Researcher: The target is a DUF3006 domain-containing protein from Bacillales, possibly just one domain of it: MRTMTKGQRYTLDRIDDGFYVFLYYENEQKELVIPVTELSAELTEGDVVELFIEDAHYKVRILQEETKDLQKKVENLLEKLKNKK

The starting design is a 94-residue helical minibinder: MSEREARIREKLLAAIMRLIRRLARSGRSDAEEIAEALMDVAEDPNYENALDKLEKLLRAVEETSEDDEQDEIIFSAIRRLIRIARRIIEAERQ

This is the structural model for those sequences.
């Protein structure tokens, strides 16, 4: 059995009135709302993160490759729209 | 343009970009079509015209939906855009 705790994955959808609003990575119909004061990291909309609880506190890790992949998907989509002209 | 109107317009553009990010991740076959309509809305200087485009987009997406429960995140996002557009029009009339 693995000894490492695996966190849940989310995409940061928006920062709204002092709250991070995350979408569950596997089911974007579900939201998770966390006060910005409960996370020590500064996050940007579009970041893909792993969130887990350690000693009754939220811990966050930015998933750099997944974040970059999402950025590229957005760029590719927008580029396709420009090329249709 | 008033400061209030400018803030509401900024919220509309941000909400459009959030929906585009969701579409880019979704793998939907209609993602390009929806994104194109959203960019057309973002570029339209006439907000009553933009509102009409959003209402037509919502109807089109709802009519072609194969799984309404799974597509609700798209429906609710477009409905939010419609509400924001109405607020801009209300602000313009003041």
């Amino acid at each position: 059995m693995r000894t490492m705790t695996k966190g849940q994955r989310y995409t940061l959808d928006r920062i709204d009135d002092g709250f991070y609003v995350f979408l569950y990575y596997e089911n974007e119909q579900k939201e998770l709302v966390i006060p910005v004061t409960e996370l020590s990291a500064e996050l940007t909309e579009g970041d893909v993160v792993e969130l887990f609880i350690e000693d009754a506190h939220y811990k966050v890790r930015i998933l750099q490759e997944e974040t970059k992949d999402l950025q590229k998907k957005v760029e590719n989509l927008l580029e396709k729209l420009k090329n249709k002209k | 343009m008033s400061e209030r109107e400018a803030r509401i317009r900024e919220k509309l553009l941000a909400a459009i970009m959030r929906l585009i990010r969701r579409l880019a991740r979704s793998g939907r076959s209609d993602a390009e079509e929806i994104a194109e309509a959203l960019m057309d809305v973002a570029e339209d200087p006439n907000y009553e015209n933009a509102l009409d485009k959003l209402e037509k987009l919502l109807r089109a997406v709802e009519e072609t939906s194969e799984d309404d429960e799974q597509d609700e995140i798209i429906f609710s996002a477009i409905r939010r855009l419609i509400r924001i557009a109405r607020r801009i029009i209300e602000a313009e009339r003041q």

What does the site look like?

Modeller: The target offers a helical surface of hydrophobic L70, V74, L77, L78 and L81, bordered by K73, K80 and K84. Beside it, strands and loops present target D13, R14, Y25, E28, Q29 and E45. The binder's helix 1 spans both regions, helix 2 lies against the hydrophobic surface, and helix 4 reaches target E28 and Q29. All structures and outcomes here are computed predictions, with no assay behind them.

Researcher: Call the best design so far the template. In binder helix 1, M17 grazes target L78, I20 packs against it, and A24 meets target K73 and V74. How would M17→E + I20→A + A24→L change the interaction?

Modeller: It is predicted to weaken it greatly, and no reliable pose emerges. Added charge, lost packing or crowding at the hydrophobic surface could each be responsible.

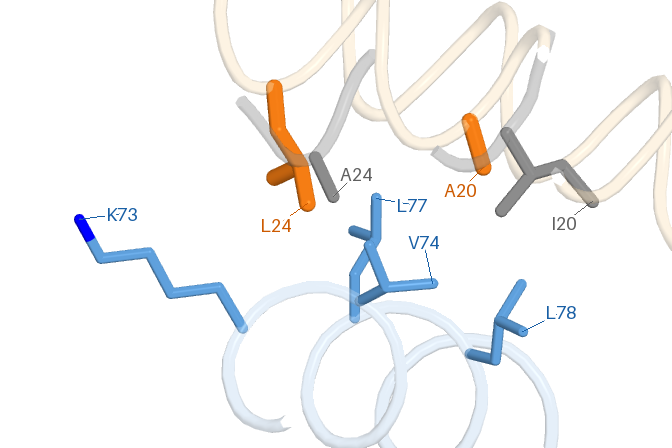
I20→A and A24→L near target K73, V74, L77 and L78, with old side chains gray, new ones orange and target residues blue. Each close-up shows one of several predicted models, with close polar atoms joined by dashes; the description keeps to bonds found in a majority of the models.

Researcher: Binder R21 rests on target E45, G46, L70 and V74. Binder E32 touches target L77 and pairs with K80 and K84, binder E36 brushes target L81 and K84, and binder I73 meets target E28 and Q29. What happens with R21→K + E32→I + E36→L + I73→K?

Modeller: Predicted binding gets much weaker, with no trustworthy placement. Removing two acids beside the target's lysines may hurt, but the four edits can't be separated.

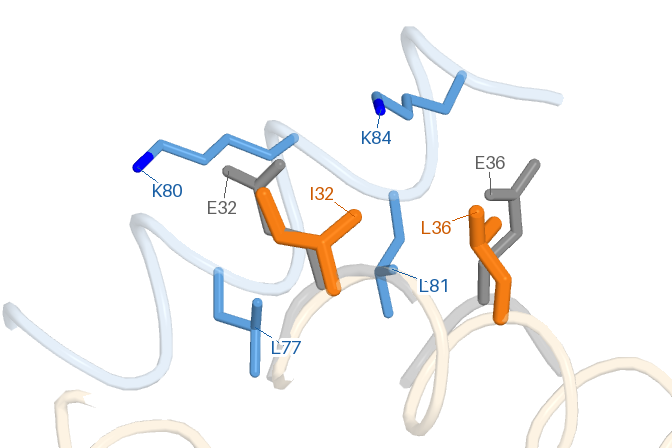
E32→I and E36→L near target L77, K80, L81 and K84.

Researcher: What verdict would you give I73→A alone, shortening that helix 4 contact with target E28 and Q29?

Modeller: Neutral; predicted binding is about flat, so the template stays. Alanine keeps both contacts and its backbone hydrogen-bonds to target Q29, suggesting that this loop needs little bulk opposite it.

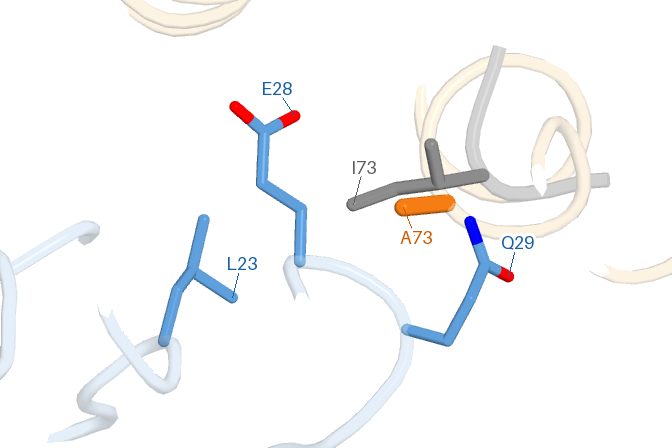
I73→A near target L23, E28 and Q29.

Researcher: Is binding impaired by R21→S, where the arginine reaches target E45, G46, L70 and V74?

Modeller: Yes, severely, in the prediction. Serine only skims target L70 and V74, and binder R25 loses its contacts with target Y25. Minor gains elsewhere don't compensate. Arginine probably suits this spot because its long stem covers hydrophobic surface while its tip reaches polar surroundings.

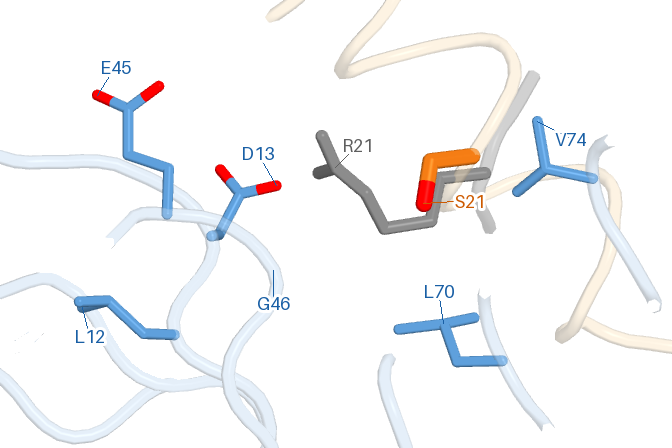
R21→S near target D13, E45, G46, L70 and V74.

Researcher: Binder R18 lies against target R14 and pairs with E45. Binder R22 pairs with target D13, near R14 and L23, and binder E69's backbone bonds to target Q29. Which binds more strongly, R18→K + R22→L + E69→R or the template?

Modeller: The template, by a wide predicted margin. The variant finds no dependable pose. Leucine cannot keep the salt bridge to target D13, which is one possible cause.

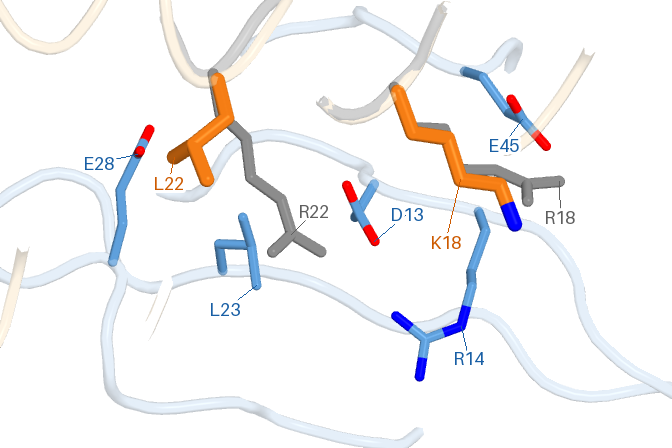
R18→K and R22→L, overlaid on the earlier pose, near target D13, R14, L23 and E45.

Researcher: Binder R25 bonds to target Y25's backbone, pairs with E28 and touches L70. Binder L23 grazes target L77, binder E69 bonds to target Q29, and binder D71 has no steady contact. How would L23→M + R25→D + E69→A + D71→Q change things?

Modeller: It would weaken predicted binding. The new aspartate pairs with target K73, but loses the Y25 bond and faces like-charged E28. Binder R22 also loses its bridge to target D13. The charge reversal is a plausible culprit, though it isn't isolated.

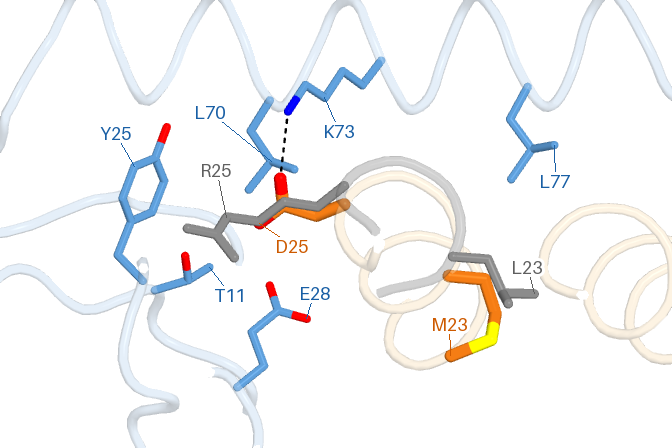
R25→D and L23→M near target Y25, E28, L70, K73 and L77.

Researcher: What happens with R18→L + I20→V + E69→V? The old residues contact target R14 and E45, L78, and Q29, respectively.

Modeller: Computed binding falls sharply, with no credible pose. Leucine may fit poorly among charged residues, and valine has less reach toward target L78.

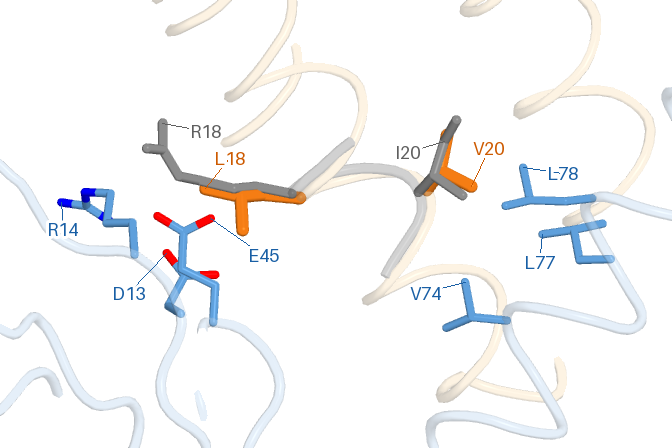
R18→L and I20→V near target R14, E45, V74 and L78.

Researcher: What verdict for R18→Q + I20→L + A31→L + D71→N? Binder R18 pairs with target E45, binder I20 meets target L78, binder A31 brushes target L77, and binder D71 is free.

Modeller: Strongly unfavourable, as modelled. Glutamine hydrogen-bonds to target D13, but binder L20 only skims the target's leucines, and binder L31 makes no steady contact. Binder E32 loses target L77, and helix 4 loosens too. The binder seems to sit differently, with no single edit clearly responsible.

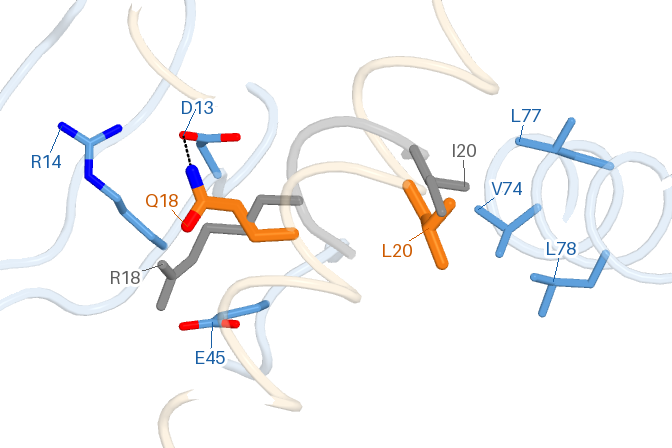
R18→Q and I20→L near target D13, R14, E45, L77 and L78.

Researcher: Is binding impaired by L23→S + R25→M + E32→Q + I73→E? In order, the old residues graze target L77, pair with E28, pair with K80 and K84, and touch E28 and Q29.

Modeller: Yes, heavily, by prediction, and the pose is unresolved. Two charged partners disappear while an acid arrives near target E28, so poorer charge matching is a reasonable guess.

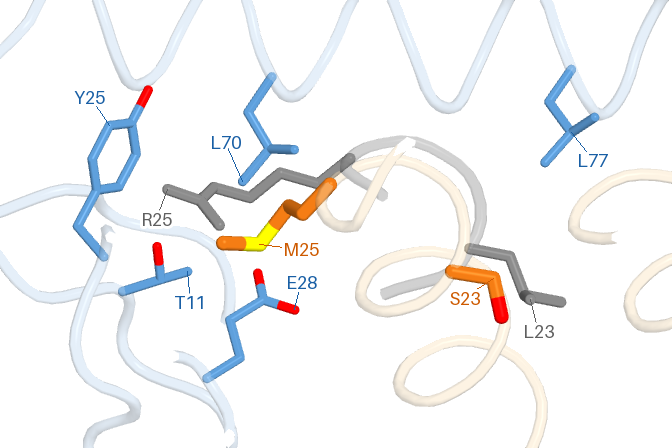
R25→M and L23→S near target Y25, E28, L70 and L77.

Researcher: Rank R18→G against the template. It removes the side chain that touches target R14 and pairs with E45.

Modeller: The variant is predicted to be stronger and becomes the template. Glycine just brushes target D13, and binder K11 gains a salt bridge to target D16, although some contacts with target E28 and Q29 go. Removing bulk and positive charge beside target R14 may let helix 1 settle better.

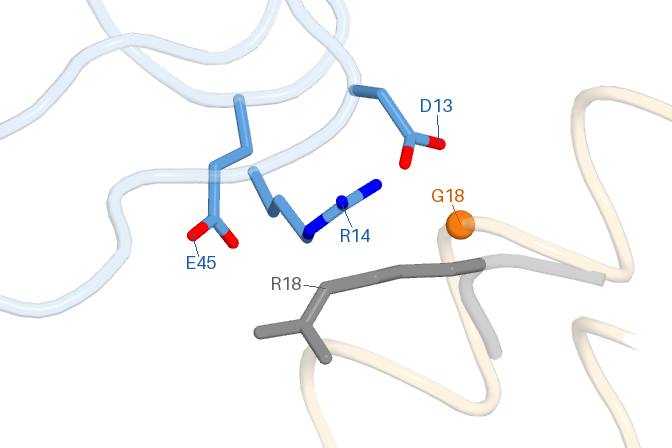
R18→G near target D13, R14 and E45.

Researcher: How would A35→P change the interaction? That helix 2 alanine sits against target L77.

Modeller: It is expected to weaken it. Proline keeps the contact, but binder E32 loses its own with target L77. Proline lacks the backbone NH that a helix uses for hydrogen bonding, so local distortion is likely.

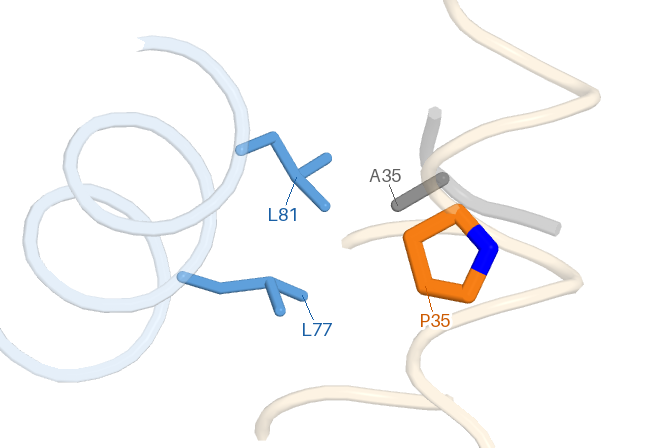
A35→P near target L77 and L81.

Researcher: Binder A14 grazes target E45, and binder A15 has no steady contact. Binder E36 now touches target L81 and pairs with K84, while binder E69 brushes target Q29. What happens with A14→S + A15→G + E36→S + E69→N?

Modeller: Predicted binding improves, and all four carry forward. Binder S14 hydrogen-bonds to target E45, binder N69's backbone bonds to target Q29, and binder I73 regains target E28. Binder S36 keeps target L81 but gives up the salt bridge. The added hydrogen bonds may outweigh that loss, though credit belongs to the set.

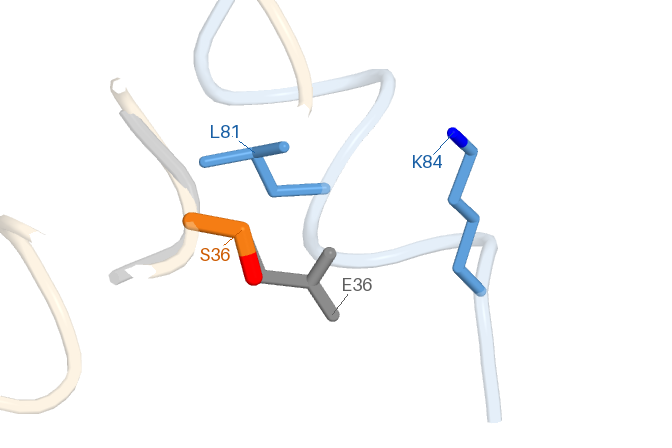
E36→S near target L81 and K84.

Researcher: What verdict for A31→E, where the alanine lightly touches target L77?

Modeller: Neutral; modelled binding hardly moves, and the edit isn't kept. Glutamate rests against target L77 but forms no salt bridge with nearby K80, so it apparently adds little.

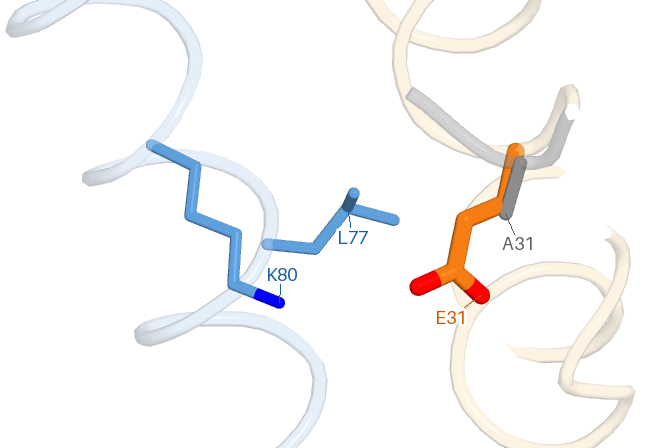
A31→E near target L77 and K80.

Researcher: Is binding impaired by G18→E + R25→Y + N69→D? Binder G18 skims target D13, binder R25 holds target Y25, E28 and L70, and binder N69 bonds to target Q29.

Modeller: Yes, the predicted loss is large, with no convincing pose. An acid beside target D13 could be repelled, and tyrosine cannot replace the salt bridge to target E28.

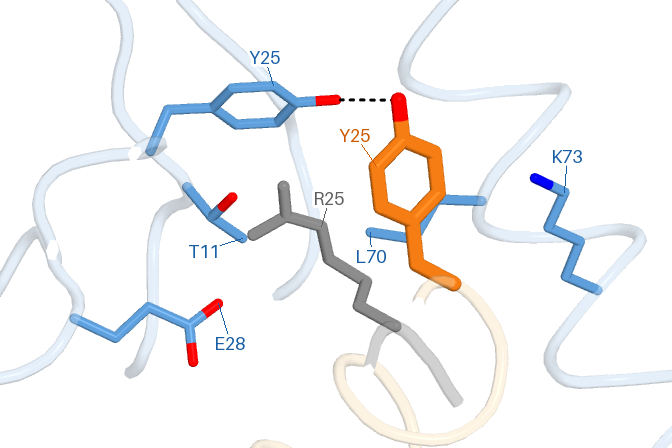
R25→Y near target Y25, E28, L70 and K73.

Researcher: Rank I20→L + I73→A + A91→V against the template. Binder I20 meets target L78, binder I73 meets target E28 and Q29, and binder A91 has no steady partner.

Modeller: The variant is computed to be stronger and takes over as template. Both contacting positions keep their partners. Binder R25 regains packing with target E28, while binder R21 loses target E45. These small shifts don't clearly explain the gain. Leucine may fit the helix better, but it also appears in an earlier losing design.

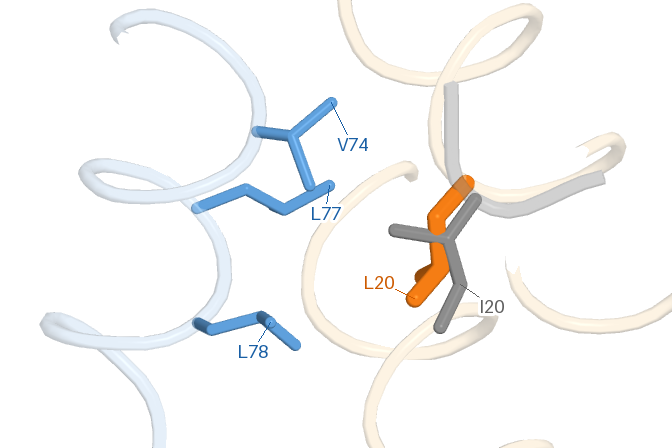
I20→L near target V74, L77 and L78.

Researcher: How would D68→T change the interaction? That helix 4 aspartate has no lasting target contact.

Modeller: It likely wouldn't change predicted binding, so the template stands. Threonine has no steady contact either, consistent with a position outside the interface.

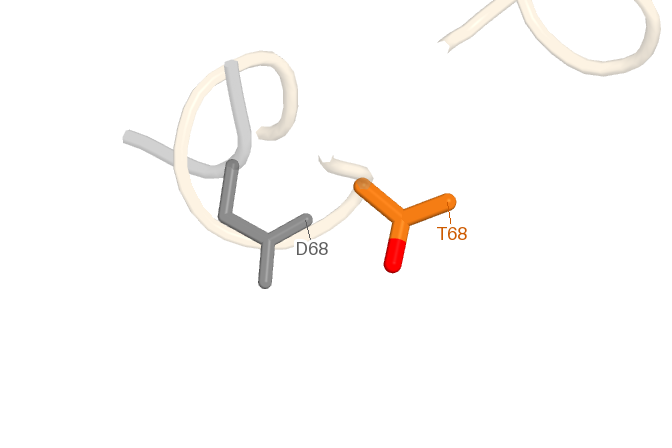
D68→T, with the old binder overlaid on the new pose and no target residue close enough to draw.

Researcher: What happens with L20→I + R25→L + A35→V? Binder L20 meets target L78, binder R25 holds target Y25, E28 and L70, and binder A35 touches target L77.

Modeller: Predicted binding gets weaker. Valine adds target L81, but isoleucine only grazes L78. Binder L25 keeps the packing without the hydrogen bond or salt bridge. Binder A24 loses its contacts, and binder K11 loses a bridge to target D17. Hydrophobic contact alone may be insufficient at position 25.

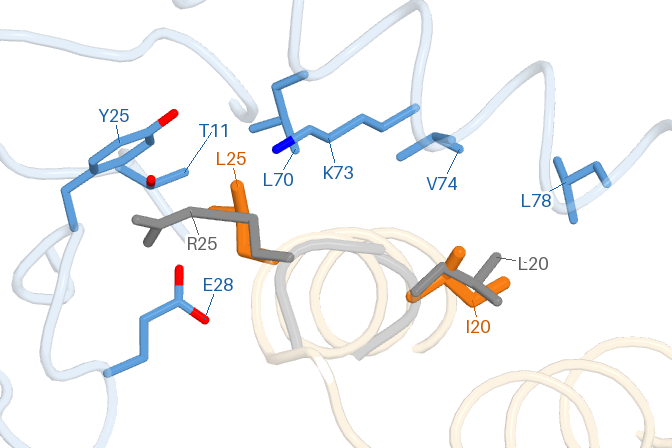
R25→L and L20→I near target Y25, E28, L70, V74 and L78.

Researcher: What verdict for L20→G + A24→L + E32→L + E72→Q? In order, the old residues contact target L78; K73 and V74; L77, K80 and K84; and Q29.

Modeller: Very unfavourable, in the prediction. Binder L24 keeps its partners, but glycine abandons target L78, binder L32 loses both salt bridges, and binder Q72 loses target Q29. The damage probably accumulates across all three contacting helices.

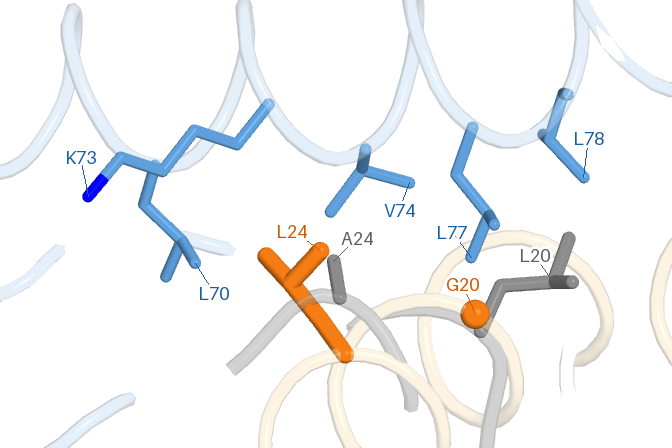
A24→L and L20→G near target K73, V74, L77 and L78.

Researcher: Is binding impaired by L20→A + R22→E + A24→I + E32→I? The old residues respectively cover target L78, pair with D13, touch K73 and V74, and pair with K80 and K84.

Modeller: Yes, predicted binding drops steeply and no pose is convincing. The edits put an acid opposite target D13, remove the lysines' partner and reshape the hydrophobic face; any of these could contribute.

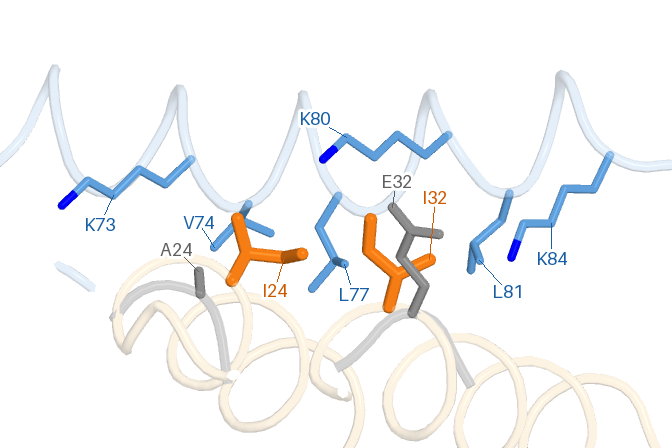
E32→I and A24→I, overlaid on the earlier pose, near target K73, V74, L77, K80 and K84.

Researcher: Which design is best overall?

Modeller: The one carrying A14→S + A15→G + R18→G + I20→L + E36→S + E69→N + I73→A + A91→V. It has a confident modelled interface and is predicted to bind far better than the start: MSEREARIREKLLSGIMGLLRRLARSGRSDAEEIASALMDVAEDPNYENALDKLEKLLRAVEETSEDDNQDEAIFSAIRRLIRIARRIIEVERQ

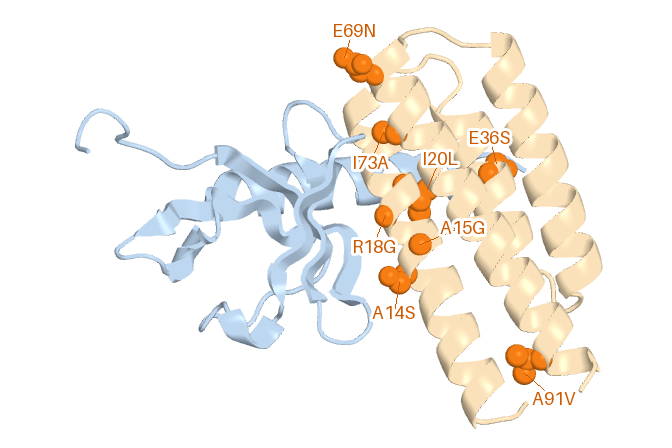
The final complex, with the target pale blue, the binder pale orange and side chains that differ from the start as orange spheres.

Researcher: What does this target want from a binder?

Modeller: The predictions favor hydrophobic cover for the target's helix, with matched charges around it. Binder L20 and M39 cover target L78, while small A24 and A35 sit against target V74 and L77. Binder R21 supplies a long side chain across target G46, L70 and V74.

Around that core, binder K11 pairs with target D16 and D17, R22 with target D13, R25 with target E28, and E32 with target K80 and K84. Binder R25 also bonds to target Y25's backbone, and binder S14 to target E45. Glycine is favored at binder position 18, and alanine suffices at 73.

Single edits argue against serine at binder position 21 and proline at 35. Combined edits suggest, less firmly, avoiding smaller residues at 20, bulk at 24, and loss of the charges at 22, 25 and 32.